# Mutational analysis of a nanobody against a Streptomyces carrier domain

The target was a carrier domain-containing protein from Streptomyces.

Target sequence: MAEQLIVDALVRLIVRHFEMDPAQLSADSNLQHLGLDSIALAELLVVVEEETGIEVPLTDQAMPAGPEVTLAAVADYVARFTDESTRAVLHTLAAAPADVDA

Starting nanobody, numbered sequentially: DVQLVESGGGLVQPGGSLRLSCAASGFPLGNNTAGWFRQAPGKEREFIGAIYPRRGRTFYAVSVKGRFTISRDNSKNTLYLQMNSLRPEDTAVYYCAATVYGDDDPAEWKIYWGQGTLVTVSS

Predicted starting complex, target first:
Amino acid sequence: MAEQLIVDALVRLIVRHFEMDPAQLSADSNLQHLGLDSIALAELLVVVEEETGIEVPLTDQAMPAGPEVTLAAVADYVARFTDESTRAVLHTLAAAPADVDA
Amino acid sequence: DVQLVESGGGLVQPGGSLRLSCAASGFPLGNNTAGWFRQAPGKEREFIGAIYPRRGRTFYAVSVKGRFTISRDNSKNTLYLQMNSLRPEDTAVYYCAATVYGDDDPAEWKIYWGQGTLVTVSS
Repeated sequence: MAEQLIVDALVRLIVRHFEMDPAQLSADSNLQHLGLDSIALAELLVVVEEETGIEVPLTDQAMPAGPEVTLAAVADYVARFTDESTRAVLHTLAAAPADVDA
Repeated sequence: DVQLVESGGGLVQPGGSLRLSCAASGFPLGNNTAGWFRQAPGKEREFIGAIYPRRGRTFYAVSVKGRFTISRDNSKNTLYLQMNSLRPEDTAVYYCAATVYGDDDPAEWKIYWGQGTLVTVSS
């Protein structure tokens, strides 16, 4: 189970790409309530692929989870396509957030 | 009553250019996130870029960055995709999409899709 690793990586990407306050983000965060609509989710998944090499499909399964999509649900989806080499990149990404320095 | 209709696809040679249009009706395009996706034969749908309402921020996937430009014309309620330096791997059905929040009602947001327009890049 790599959900927390992936959640941490997603938080870092959201903070950077959507300029969000990291205090507003947790595994239980609802993306709609954060103002991250289905197209913003598509951007996030592309950014994940570009940063990590994880080839995450943009299918109705990832997008139509409805307005109740949480960060944990996105992390679970990404985890399905993660392998050992991309997991190493996730560790680097998650370990590089400001929290690692603090 | 919400509808997106793509047009402008066709056959083009490598290195060529095309401009796709996406005419929106039933909602004001400028107040909503809109973007472009594509699906090549035998592949998953790929997000290629978006334009966001507040500051008009754009995003482009690396595969198209520097070659494709998304814009909108709010007076025509139309989203555009300018595609330059086209390559055979750009061959796909191109879809526009918009996330529509019914007049700031977050409980009723939906993503809407056009029917797609085919772009074939072939020598």

All structures and outcomes were computed, so statements about binding describe predicted interface quality, untested by experiment.

## 1. R57Y

The CDR2 mutation R57Y was predicted to impair binding severely. Arg57 had formed a salt bridge with Glu43 on a target helix, and the tyrosine variant could not be placed reliably. A neutral ring probably could not replace that charge pairing.

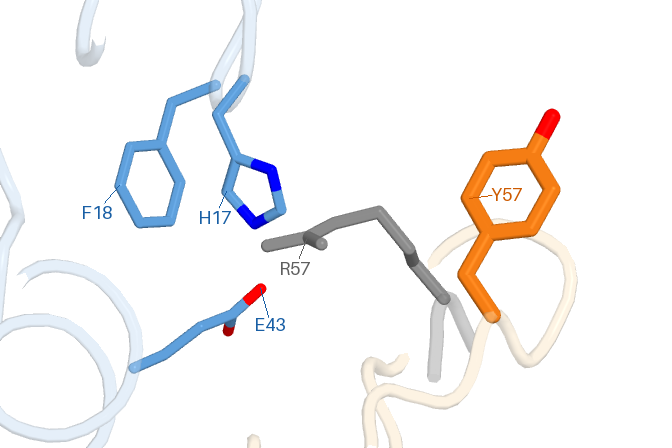
R57Y with target His17, Phe18 and Glu43, showing the old side chain in gray, the new one in orange and target residues in blue. These views use one predicted model apiece and draw its polar contacts as dashes; the discussion ignores those that don't recur across predictions.

## 2. Y52F

With Y52F, also in CDR2, predicted affinity fell sharply. Tyr52 had rested against target Ala40 and hydrogen-bonded to Glu43, whereas the variant had no dependable pose. Phenylalanine lacks only the hydroxyl, suggesting that this group's hydrogen bonding mattered.

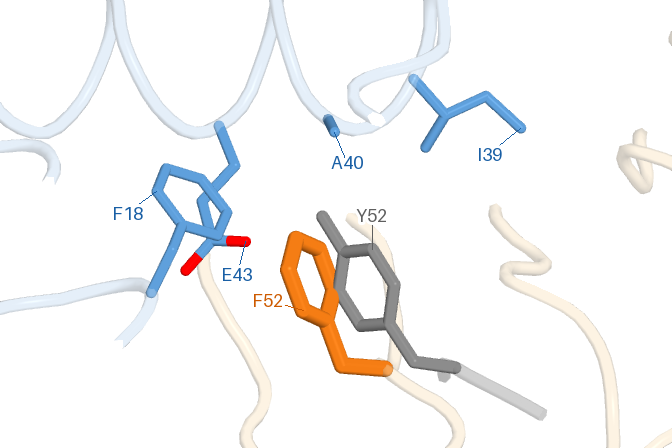
Y52F with target Phe18, Ile39, Ala40 and Glu43.

## 3. F59V

The CDR2 variant F59V underperformed badly in silico. Phe59 had covered Glu43, Val46 and Val47 on the target helix. Valine gave no convincing complex, perhaps because it was too short to span this largely nonpolar patch.

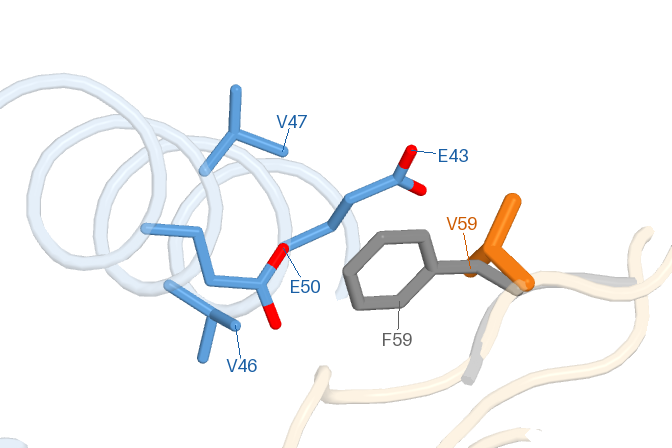
F59V, superimposed on the earlier design's pose, with target Glu43, Val46, Val47 and Glu50.

## 4. T33P

Predicted affinity fell with T33P in CDR1. Thr33 had touched target Asp37 and Ile39, hydrogen-bonding to the aspartate; proline, which cannot donate such a bond, kept only Ile39. Binder Phe37 and Phe47 also lost helix contacts. New hydrogen bonds from binder Glu44 and Arg45 to target Thr59 and Asp60 apparently did not compensate.

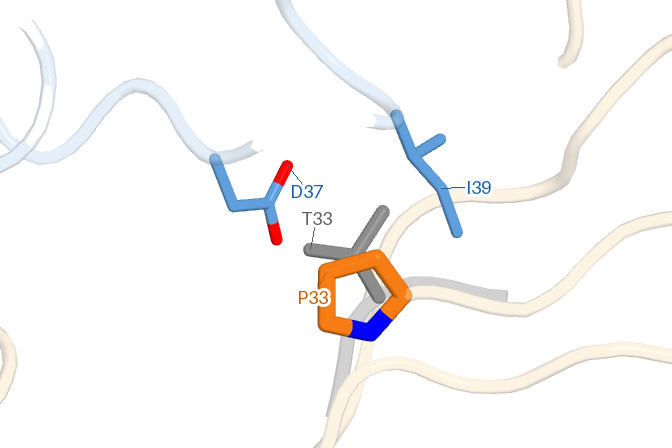
T33P with target Asp37 and Ile39.

## 5. F59M

F59M in CDR2 caused a large fall in predicted affinity. The ring's packing against target Glu43, Val46 and Val47 gave way to an uncertain pose. Since methionine, like valine, is hydrophobic, the patch seemed to need a flat, rigid side chain as well.

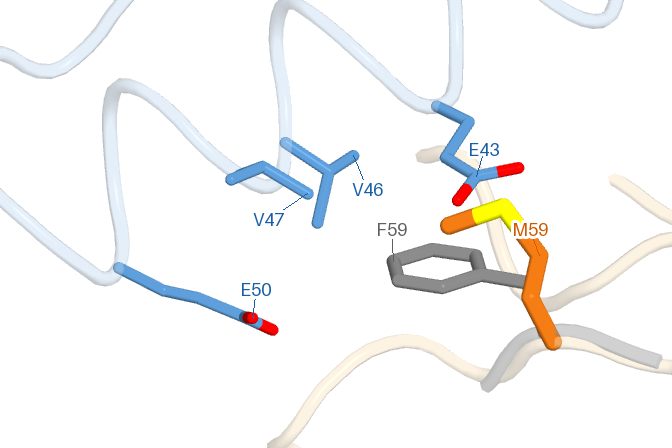
F59M, superimposed on the earlier design's pose, with target Glu43, Val46, Val47 and Glu50.

## 6. T33E

The CDR1 mutation T33E was predicted to impair binding greatly. It replaced the hydroxyl that bonded to target Asp37 with a carboxylate, and no reliable pose emerged. Repulsion between the two acids was a plausible cause.

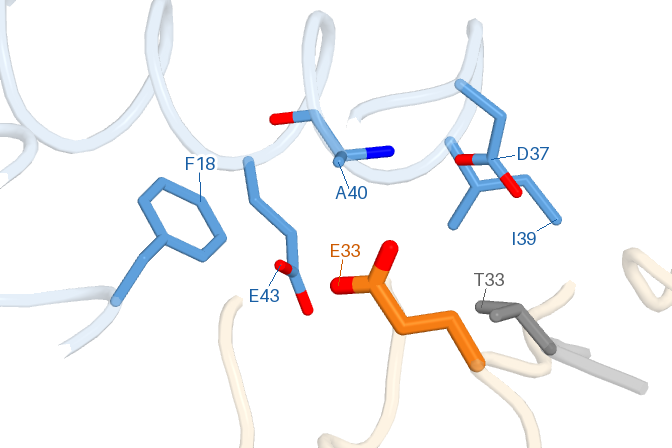
T33E with target Phe18, Asp37, Ile39, Ala40 and Glu43.

## 7. T33S

T33S outperformed the starting nanobody in silico and became the working design. Serine kept the hydrogen bond to target Asp37 and the contact with Ile39, but no longer packed against Asp37. Binder Tyr52 gained contact with target Ile39, and binder Trp109 a hydrogen bond to target Ser38. Removing a methyl while keeping the hydroxyl may have let nearby loops settle closer.

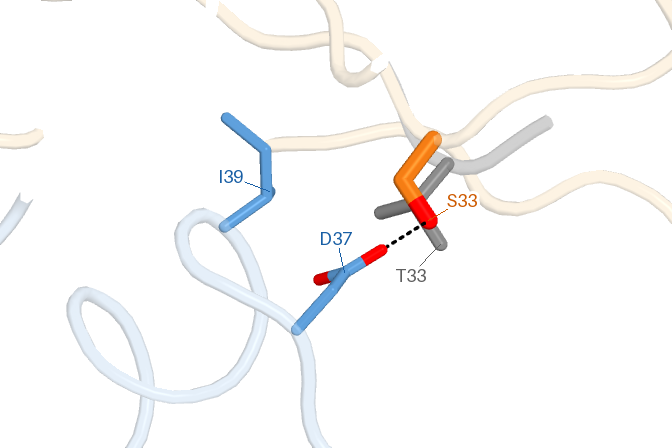
T33S with target Asp37 and Ile39.

## 8. E108G

Predicted affinity rose with E108G in CDR3, which joined T33S in the working design. Glu108 had only grazed target Gln32, whereas Gly108 formed a main-chain hydrogen bond with the backbone of target Ser38. Neighbouring Trp109 gained a backbone hydrogen bond to that serine and contact with target Gly66. Glycine's flexibility probably allowed this fit, outweighing lost framework contacts with target Pro57 and Met63 and a lost salt bridge from binder Arg45 to target Asp60.

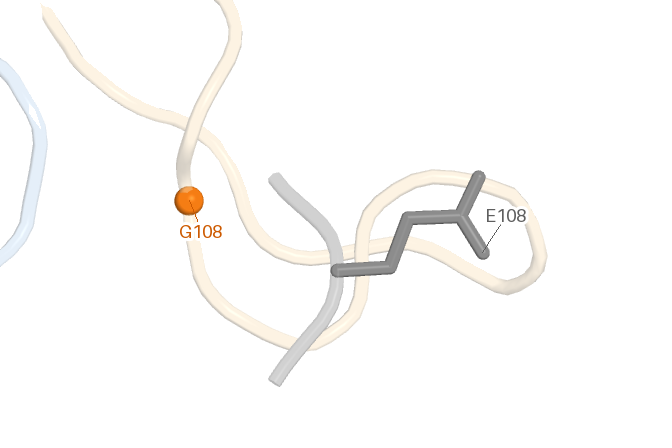
E108G, with the old binder superimposed on the new pose and no target residue near enough to draw.

## 9. A34M

A34M in CDR1 left predicted affinity about the same and was not kept. Alanine and methionine both merely brushed target Ile39, so the extra length appeared to add no useful packing.

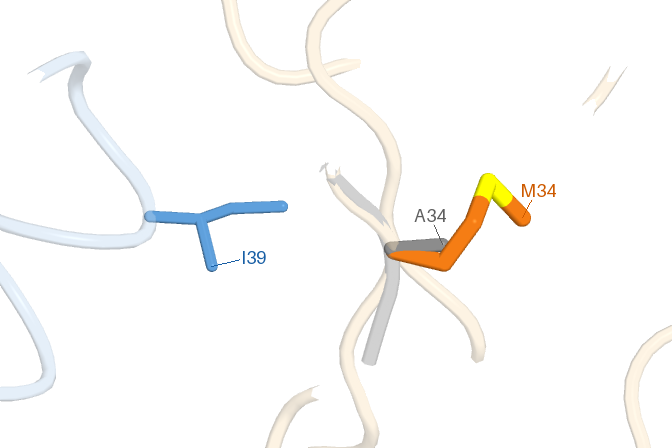
A34M with target Ile39.

## 10. W109L

The CDR3 variant W109L greatly underperformed the working design in silico. Trp109 had lain against target Leu31, Gln32, Asp37, Ser38, Gly66 and Pro67, with hydrogen bonds to Ser38 and the Gly66 backbone. The variant could not be positioned with confidence, probably because leucine lacks the indole's broad face and hydrogen-bond donor.

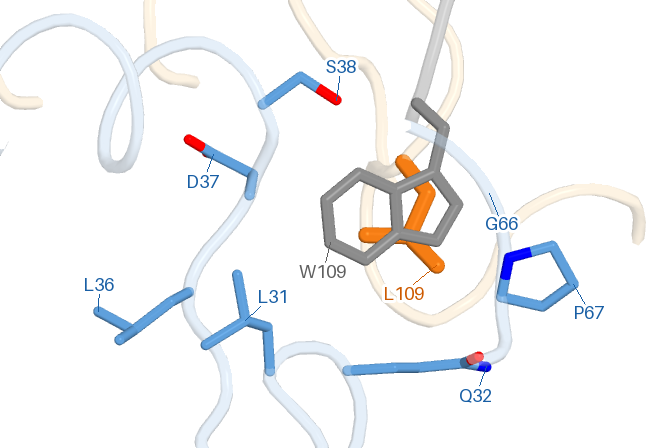
W109L with target Leu31, Gln32, Leu36, Asp37, Ser38, Gly66 and Pro67.

## 11. Y52L

Predicted affinity fell steeply with Y52L in CDR2. Tyr52 had contacted target Ile39, Ala40 and Glu43, hydrogen-bonding to Glu43 and the Ile39 backbone. Leucine only leaned on target Phe18 and Glu43, in a shifted pose. Binder Glu44 gained contacts with target Thr59 and Gln61, but binder Arg57 lost its salt bridge, and Phe47 and Phe59 some packing. Tyrosine's hydrogen bonds may therefore have helped orient the nanobody.

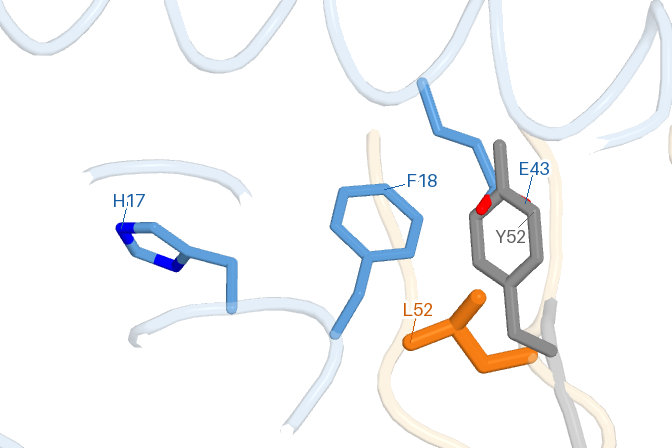
Y52L with target His17, Phe18 and Glu43, the old binder superimposed on the new pose.

## 12. R57T

R57T in CDR2 was predicted to impair binding strongly. The salt bridge to target Glu43 disappeared, threonine found no consistent partner, and binder Phe47 lost contact with target Ile39. Together with R57Y, this pointed to a need for a long, positive side chain.

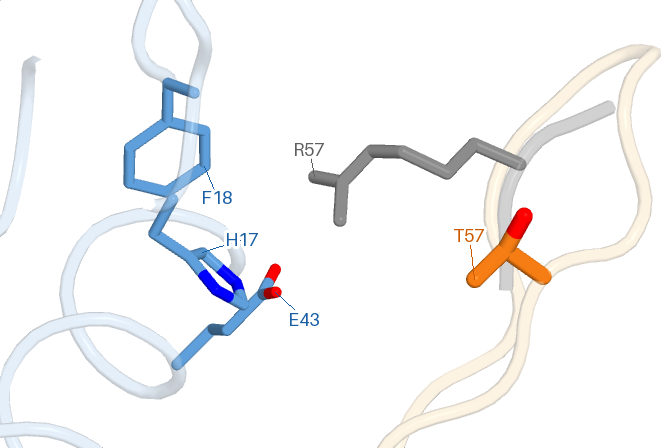
R57T with target His17, Phe18 and Glu43.

## 13. A98R

The CDR3 variant A98R underperformed in silico. Both residues made only marginal contact with target Ile39, so the contacts did not explain the decline.

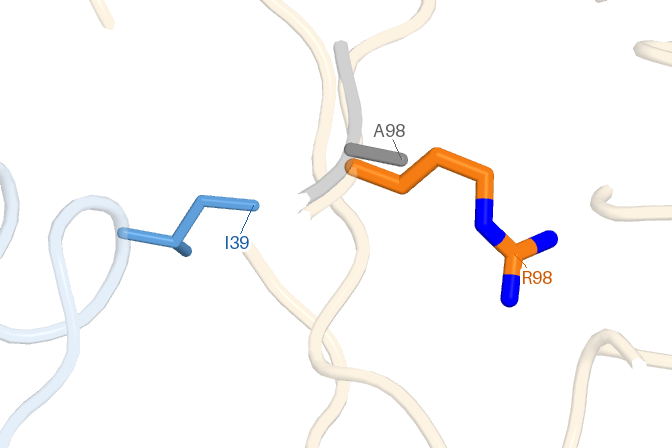
A98R with target Ile39.

## 14. A107Y

A107Y in CDR3 roughly matched the working design in silico and was not carried forward. Tyrosine sat against target Gln32 as alanine had, and the larger ring found no additional partner.

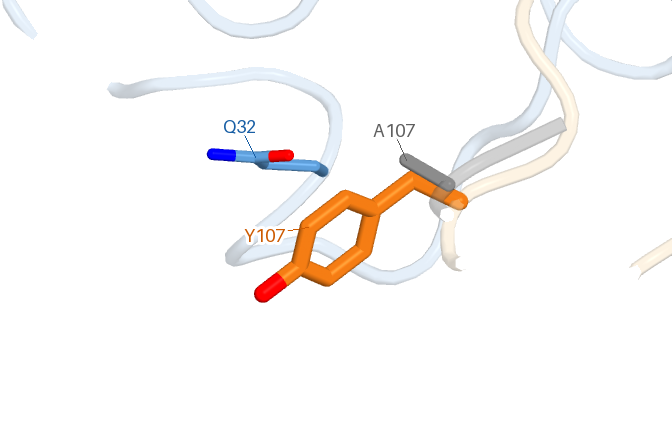
A107Y with target Gln32.

## 15. F59R

With F59R in CDR2, predicted affinity fell far below that of the working design. Phe59 had contacted target His17, Glu43, Val46 and Val47; arginine retained only Glu43. Binder Arg57 lost its salt bridge, and Phe47 its contact with target Ile39. A charged side chain seemed ill suited to the valine patch, even with an acid nearby.

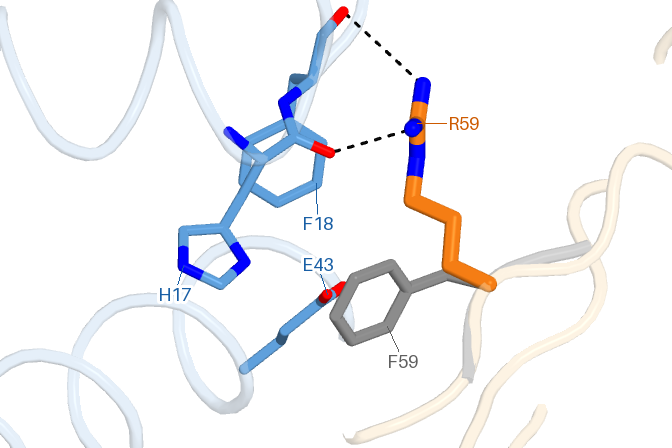
F59R with target His17, Phe18 and Glu43, the old binder superimposed on the new pose.

## 16. G30S

Predicted binding was essentially unchanged by G30S in CDR1, which was not retained. Neither residue engaged the target consistently, and a new contact between binder Trp109 and target Ala65 brought no evident benefit.

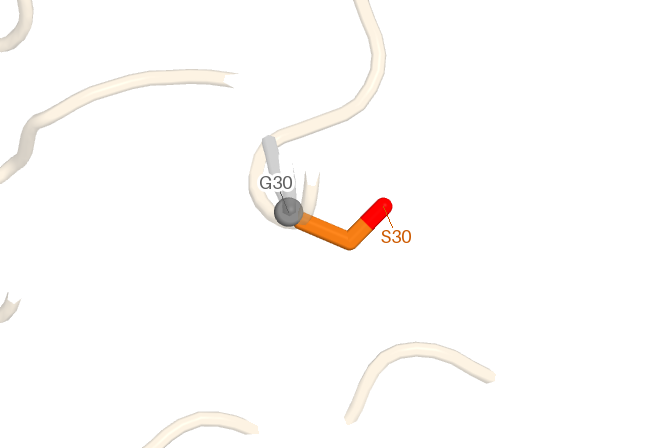
G30S, with no target residue near enough to draw.

## 17. Y52R

The CDR2 mutation Y52R was predicted to impair binding. Arginine exchanged tyrosine's contacts with target Ile39, Ala40 and Glu43 for a salt bridge to Asp37. That bridge may have partly compensated, since the loss was milder than with phenylalanine or leucine.

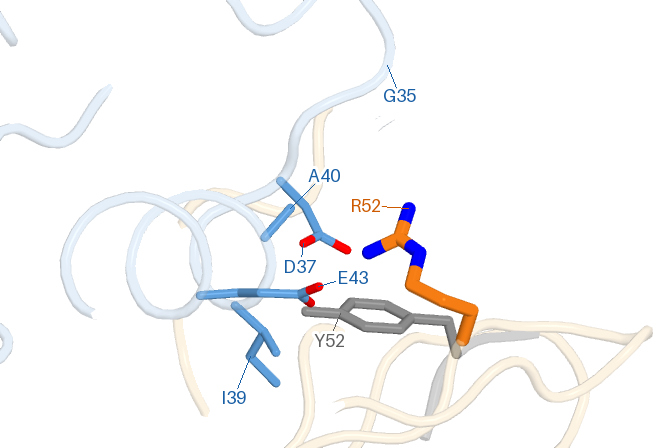
Y52R with target Gly35, Asp37, Ile39, Ala40 and Glu43.

## Final design and target preferences

The best design carried T33S and E108G. It far outperformed the starting nanobody in silico, although confidence in its predicted interface was moderate.

Final sequence: DVQLVESGGGLVQPGGSLRLSCAASGFPLGNNSAGWFRQAPGKEREFIGAIYPRRGRTFYAVSVKGRFTISRDNSKNTLYLQMNSLRPEDTAVYYCAATVYGDDDPAGWKIYWGQGTLVTVSS

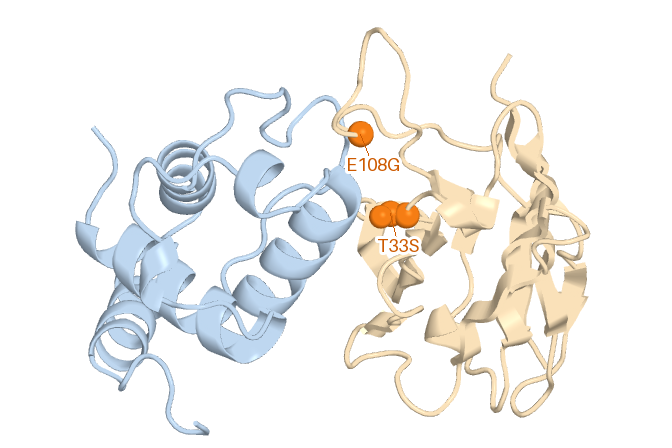
The final complex, with the target pale blue, the binder pale orange and the side chains that differ from the start as orange spheres.

The predictions favored a binder that grips both the target helix around Glu43 and the neighbouring loops. On the helix, they favored a hydroxyl-bearing ring at Tyr52, a long cation at Arg57 and a flat hydrophobic face at Phe59. Around target Asp37 and Ser38, they favored a small hydrogen-bond donor at Ser33, a flexible backbone at Gly108 and a broad indole at Trp109. Binder Phe37, Phe47, Val62, Thr99, Ile111 and Trp113 also contacted the target but were never varied.

The predictions disfavored every tested replacement at binder positions 52, 57, 59 and 109, along with proline or glutamate at 33 and arginine at 98. The larger side chains tried at 30, 34 and 107 were tolerated but brought no predicted gain.